Designing a nanobody against the endonuclease Vsr

A phenylalanine on a helix of the target presents a broad, nonpolar ring to the starting nanobody. The target is the DNA mismatch endonuclease Vsr from Hymenobacteraceae. Nothing here is measured: every structure and every effect on binding is a computational prediction.

Target sequence: MQKPRKKKKKYRLPATPPLTAQERVSKNMRANKSKNTQPEVTLRKALWQAGLRGYRLHWKHAPGKPDICYPGRQLAIYVHGCFWHRCPHCQPALPKSNTTFWEEKFAKNQARDQRHRAQLKAANWQVLVIWECQLQQDLAGCLFAIKALHEGVPDSYSWAA

Starting nanobody: QVQLQQSGGGLVQAGGSLRLSCAASGRTDSILAFGWFRQAPGKEREFVGGILVRSGSTTYADSVRGRFTISRDDAKATVYLQMNSLKPEDTAVYYCATVALDDGDDAAEAGLIWGQGTQVTVSS

In silico complex, binder last:
């Protein structure tokens, strides 16, 4: 899996008017309603059916309130919306105008995402990021990764060097 | 660090068989699972199957169930994908990937570590 390279920020899009105060409030409210998205619901139902129960949703005692977590396993799962979090796989189109604003906004979001992952790692949590496009195309692979992390350290049949 | 080296791809006629190999090196004691994925031209990468190291449990995508089998050789830290009854639709670049415990700064996605890819071409 290739991590996304940050796209060069010297692009120009056709101009649209700057956001009004009301438009900015509406956009912020949509960002704040990133809980219980359809991909999140799909994933947690699949986890339940696979017997991977006991998860917490947006648990407030974990840094960044990961979308799904298993506190007893210290496993945090983020289900990232591809546009907002800048998915490296489907590379969603950039907005055509207000390019400086969007570049700064995405950079701040990515920095926040990285900070939360670092805080979780510092607290000995394993962190798994799943993109919404990955869930749509490959739910079984997403469950595979979660099962592996949930199962934990290999037993005596491990690939010891 | 875990590193993966793939081998065994190639060209085969429909109905034929191939076996892919994925050899792990480095901190292999940190590996929790191996997965096989594939990506056909112009399509999204998809999960093919996987094996959990601790339990030995295997899982397969519906499109390959009954035709593909995952096995492993613990002494060589190697997993295999035996592909039987191959179809033109199986044509893709095949990747193995591991899920491993990693104390690094930032696990990218899934904590997966990827092999280099192996082309499989099934002619009709």
């Amino acid at each position: 899996m290739q991590k996304p390279r940050k796209k060069k920020k010297k692009y120009r899009l056709p101009a649209t008017p700057p956001l009004t105060a009301q438009e900015r409030v509406s956009k912020n409210m949509r960002a704040n309603k990133s809980k219980n998205t359809q991909p999140e619901v799909t994933l947690r139902k699949a986890l339940w059916q696979a017997g991977l129960r006991g998860y917490r949703l947006h648990w407030k005692h974990a840094p960044g309130k990961p979308d799904i977590c298993y506190p007893g396993r210290q496993l945090a799962i983020y289900v990232h919306g591809c546009f907002w979090h800048r998915c490296p796989h489907c590379q969603p189109a950039l907005p055509k105008s207000n390019t400086t604003f969007w570049e700064e906004k995405f950079a701040k979001n990515q920095a926040r995402d990285q900070r939360h992952r670092a805080q979780l790692k510092a607290a000995n949590w394993q962190v798994l990021v799943i993109w919404e496009c990955q869930l749509q195309q490959d739910l079984a692979g997403c469950l595979f990764a979660i099962k592996a992390l949930h199962e934990g350290v290999p037993d005596s049949y491990s690939w010891a060097a | 660090q875990v590193q993966l080296q793939q081998s065994g791809g190639g060209l085969v006629q429909a109905g034929g068989s191939l076996r892919l190999s994925c050899a792990a090196s480095g901190r292999t004691d940190s590996i929790l699972a191996f997965g096989w994925f594939r990506q056909a031209p112009g399509k999204e990468r998809e999960f093919v199957g996987g094996i959990l190291v601790r339990s030995g449990s295997t899982t397969y995508a519906d499109s390959v169930r009954g035709r593909f089998t995952i096995s492993r050789d613990d002494a060589k830290a190697t997993v295999y994908l035996q592909m039987n009854s191959l179809k033109p639709e199986d044509t893709a670049v095949y990747y193995c990937a591991t899920v491993a415990l990693d104390d690094g700064d930032d696990a990218a996605e899934a904590g997966l570590i990827w092999g280099q890819g192996t082309q499989v071409t099934v002619s009709s």

Numbering runs sequentially along each chain, without antibody conventions. The phenylalanine is target F144, initially touched by binder A33, F47 and L52. Each candidate edits the binder and is compared with the template, meaning the best design so far.

1. Problem: Predict the effect of D106E, in CDR3, on complex formation. Solution: It is predicted to be about unaffected, so the template stays. Binder D106 forms a salt bridge with target R117. Glutamate keeps the charge and adds a carbon, yet gives up that bridge, and its backbone hydrogen-bonds to target K121. With some packing also rearranged elsewhere, the gains and losses may cancel.

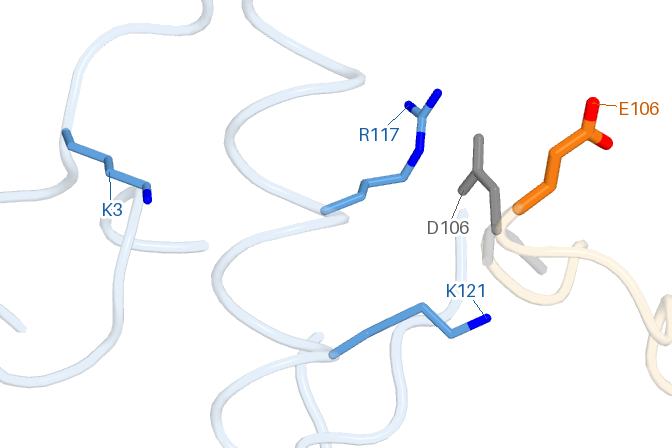
D106E with target K3, R117 and K121; in close-ups the old side chain is gray, the new one orange and the target's residues blue. Only one of the repeated predictions is pictured each time, with dashes for its possible hydrogen bonds; the description keeps to bonds found in a majority of the models.

2. Problem: Up, down or flat: how does G104R, in CDR3, affect binding? Solution: Flat, by prediction, and the edit is dropped. The glycine only grazes target K121, and the arginine finds no lasting contact. A long, charged side chain seems to add little without a partner.

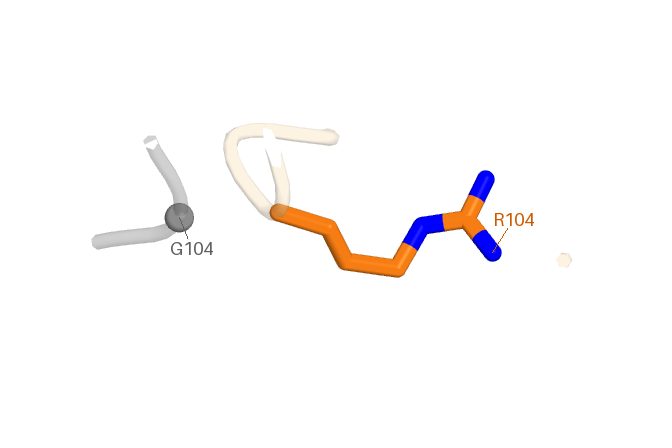
G104R, with no target residue close enough to draw.

3. Problem: What is the verdict on G111L, in CDR3? Solution: Neutral, with predicted binding about unchanged and the template retained. Neither residue holds a contact with the target, but the pose shifts. Binder F37 gains packing on target A140 and F144, and binder R45 pairs with target D138, while binder E44 and F47 lose contacts. One framework grip apparently substitutes for another.

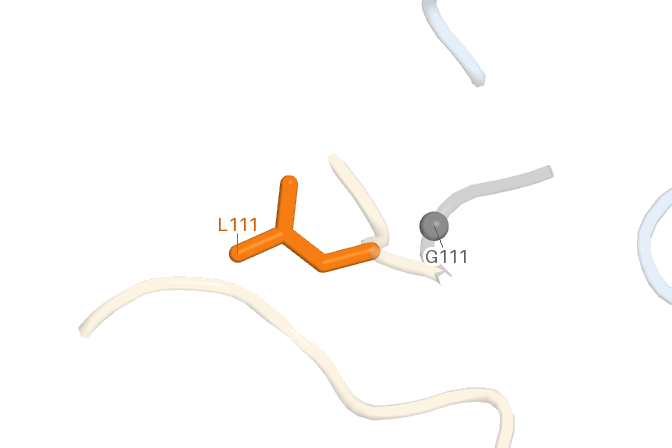
G111L, with the old binder laid onto the new pose and no target residue near enough to show.

4. Problem: How does L101F, in CDR3, stack up against the template? Solution: Roughly level in predicted binding, so leucine stays. Both side chains rest against target Q126 and V153. The larger ring reaches no new partner, which suggests that either hydrophobic shape serves here.

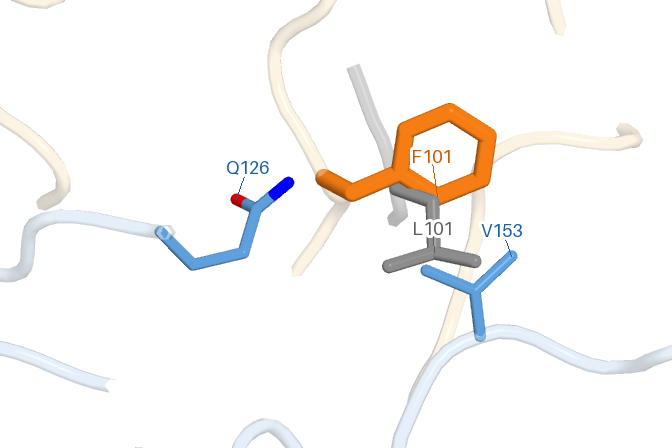
L101F with target Q126 and V153.

5. Problem: Predict how D29R, in CDR1, affects complex formation. Solution: Little change is predicted, and the edit is not kept. The aspartate brushes target W159, and the arginine brushes target Y157. Elsewhere, binder E109 gains a salt bridge with target R117 while some packing is lost. Position 29 is probably too peripheral for a charge reversal to matter much.

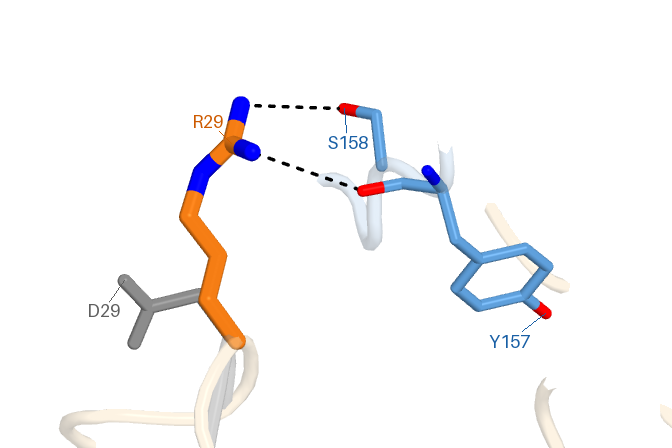
D29R with target Y157 and S158, the old binder laid onto the new pose.

6. Problem: Does L32F+A108G, in CDR1 and CDR3, send binding up, down or leave it flat? Solution: Up, in the prediction, and this becomes the template. Binder F32 keeps leucine's contacts with target L149, G152 and V153, trading A148 and P154 for Q126. Binder A108 only grazes target V129, whereas G108 makes a backbone-to-backbone hydrogen bond with target V127. Glycine's flexibility may let the loop lie along that strand. The pose also shifts, bringing in binder F37 and R45 much as in candidate 3. Neither edit can be credited alone.

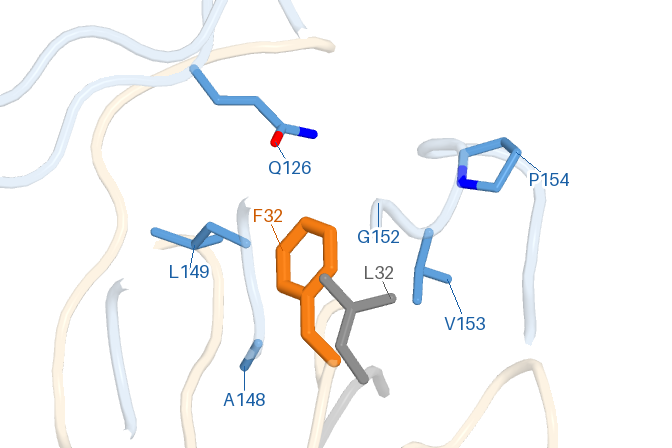
L32F with target Q126, A148, L149, G152, V153 and P154.

7. Problem: What is the verdict on S30R, in CDR1? Solution: Unfavourable, with weaker predicted binding, so serine stays. Neither residue has a stable contact with the target. Binder V53 and R72 gain packing on target W159, while binder A107 and E109 lose theirs on target N124 and R117. The cost may lie in CDR3, but nothing at position 30 explains it.

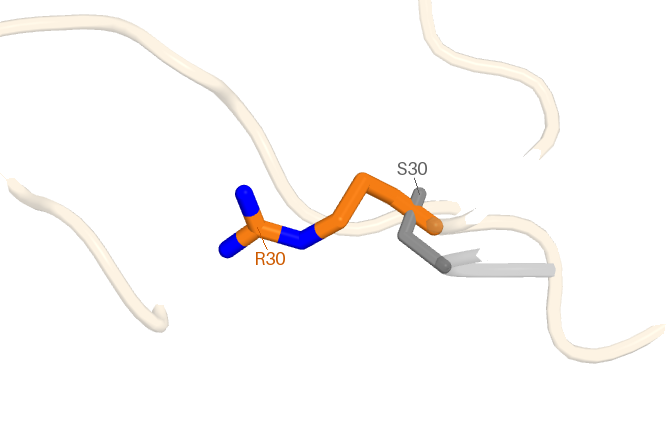
S30R, with no target residue within drawing range.

8. Problem: How does A107G, in CDR3, compare with the template? Solution: It falls behind in predicted binding and is set aside. Alanine packs against target N124, while glycine merely skims target K121. The backbone bond from binder G108 to target V127 also disappears. Losing the methyl group and placing one glycine next to another plausibly leaves the loop too loose to hold the strand.

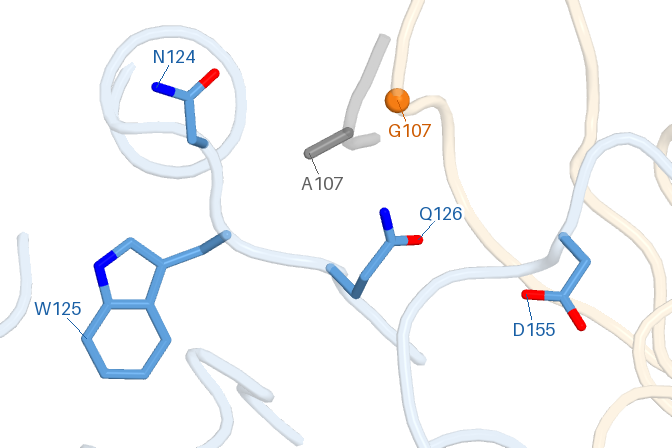
A107G with target N124, W125, Q126 and D155.

9. Problem: Predict the effect of A33W+D103E, in CDR1 and CDR3, on complex formation. Solution: It is predicted to be strongly disfavoured, and neither edit is kept. In the template, binder A33 sits against target F144 and binder D103 forms a salt bridge with target K121. The candidate cannot be placed reliably on the target, so its contacts are unknown. Tryptophan may crowd a space suited to alanine, but the longer acid could also contribute.

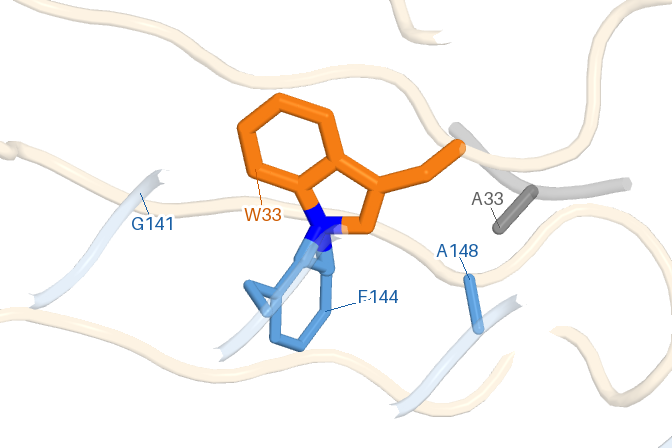
A33W with target G141, F144 and A148.

10. Problem: Up, down or flat for L52P, in CDR2? Solution: Predicted binding goes up, and P52 joins the template. Leucine touches target A148 and E151. Proline keeps only E151, but binder S55 gains a hydrogen bond to that same glutamate. Proline restricts the backbone and may hold the loop where the serine can reach, apparently outweighing the lost packing.

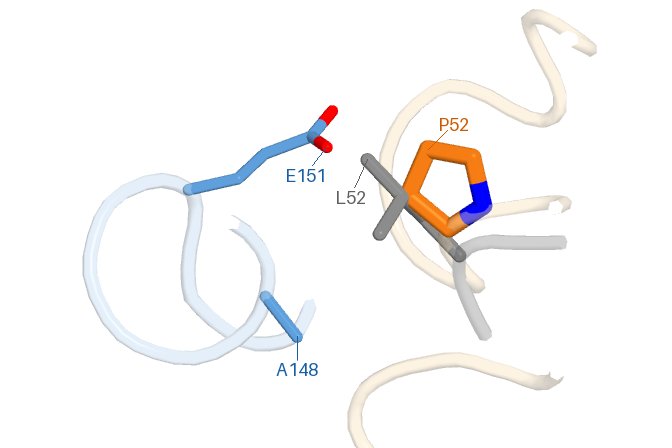
L52P with target A148 and E151.

11. Problem: What is the verdict on V99W+A110Y, both in CDR3? Solution: Neutral in predicted binding, leaving the template as it is. Binder V99 covers target F144, A145, A148 and L149, while W99 keeps only F144 and A145. Binder Y110 reaches target L128, I130 and A145, but loses alanine's packing on target L149 and its backbone bond to V127. The pose shifts, and the added bulk seems to exchange contacts without a net gain.

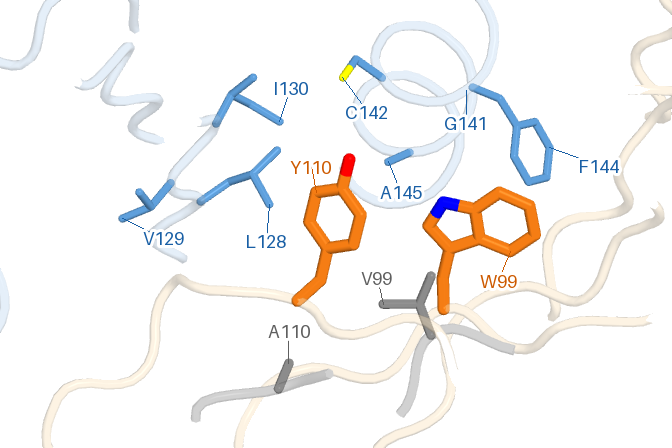
V99W+A110Y with target L128, V129, I130, G141, C142, F144 and A145, the old binder laid onto the new pose.

12. Problem: How does A33P+L112M, in CDR1 and CDR3, stack up against the template? Solution: Far behind in predicted binding, so both edits are discarded. Binder P33 keeps target A148 but loses F144. Methionine at 112 keeps target F144 and swaps G141 for A145. The pose moves, and binder F32 and P52 lose packing on the helix. Proline may distort CDR1. Together with candidate 9, this casts suspicion on replacing A33, though neither candidate isolates that change.

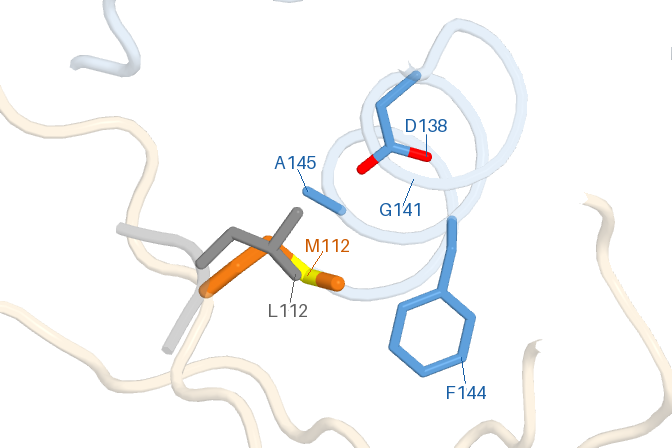
L112M with target D138, G141, F144 and A145.

13. Problem: Predict what D29T+A110L, in CDR1 and CDR3, does to complex formation. Solution: It is predicted to be disfavoured, and the template stands. Threonine loses the aspartate's faint contact with target S158 and A160. Binder L110 packs on target L128 and A145 but, like Y110, gives up the backbone bond to V127. Binder P52 and S55 also lose target E151. Larger residues at 110 may displace the loop from the strand, though the blame cannot be assigned to one edit.

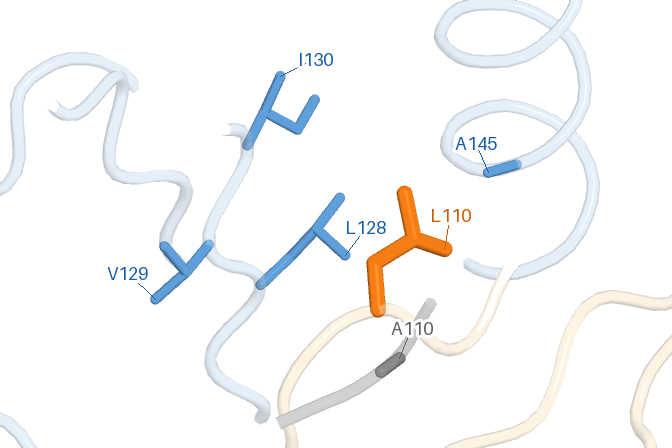
A110L with target L128, V129, I130 and A145, the old binder laid onto the new pose.

14. Problem: Is binding up, down or flat with A97P, at the base of CDR3? Solution: Flat, as modelled, so alanine remains. Alanine just reaches target F144, whereas proline packs against it. This extra nonpolar contact appears too modest to help.

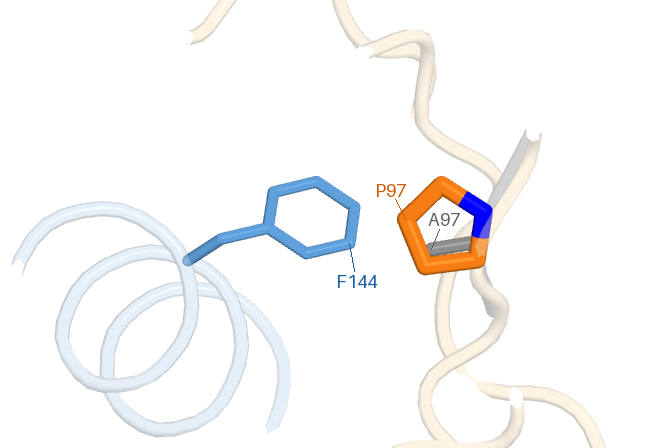
A97P with target F144.

15. Problem: What is the verdict on D106R, in CDR3? Solution: Favourable: predicted binding improves, and R106 enters the template. In this pose, D106 has no bridge to target R117 and only skims K121. The backbone of R106 hydrogen-bonds to target Q126, and binder G108 adds a backbone bond to target W125, although binder R45 loses its bridge to target D138. Arginine forms no salt bridge itself, so the gain may come from better seating of the loop. D106E, on the earlier template, makes neither of these new bonds.

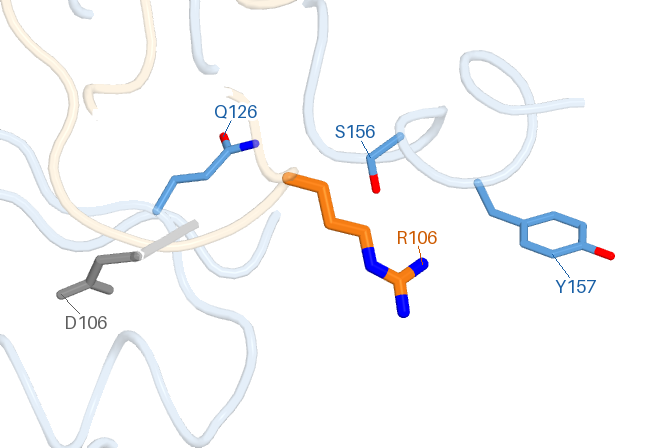
D106R with target Q126, S156 and Y157, the old binder laid onto the new pose.

16. Problem: How does T28I, in CDR1, fare against the template? Solution: Roughly level in predicted binding, and it is not adopted. Threonine has no persistent contact, while isoleucine packs on target W159 and A160. These lie at the end of the target chain, where mobility may limit the value of hydrophobic packing.

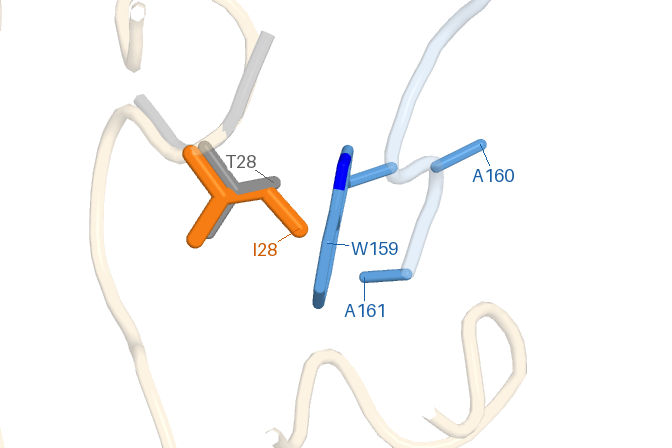
T28I with target W159, A160 and A161.

The best design is candidate 15, carrying L32F+L52P+D106R+A108G. It is predicted to bind far better than the start, with a confidently modelled interface.

Final nanobody: QVQLQQSGGGLVQAGGSLRLSCAASGRTDSIFAFGWFRQAPGKEREFVGGIPVRSGSTTYADSVRGRFTISRDDAKATVYLQMNSLKPEDTAVYYCATVALDDGDRAGEAGLIWGQGTQVTVSS

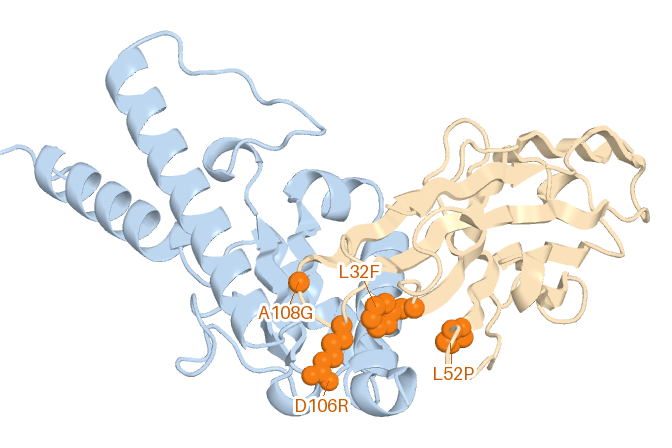
The whole final complex, with the target pale blue, the binder pale orange and the side chains that differ from the start as orange spheres.

What does this target want from a binder? The predictions favour nonpolar cover for the target helix from A140 to G152, centred on F144. Aromatic binder residues F32 and F37 sit at either end, with small A33 and aliphatic V99 and L112 between them. Beside the helix, they favour backbone hydrogen bonds to the target's W125 to V127 segment, made by R106, flexible G108 and small A110, with A107 keeping its methyl group. Around the rim, binder acids D103 and E109 meet target K121 and R117, and rigid P52 accompanies the hydrogen bond from S55 to target E151.

The predictions argue against glycine at binder position 107 and arginine at 30. More tentatively, since the evidence comes from paired edits, they discourage tryptophan or proline at 33 and offer no support for bulk at 110. Extra hydrophobic bulk at 28, 97 or 101 brings no clear predicted benefit.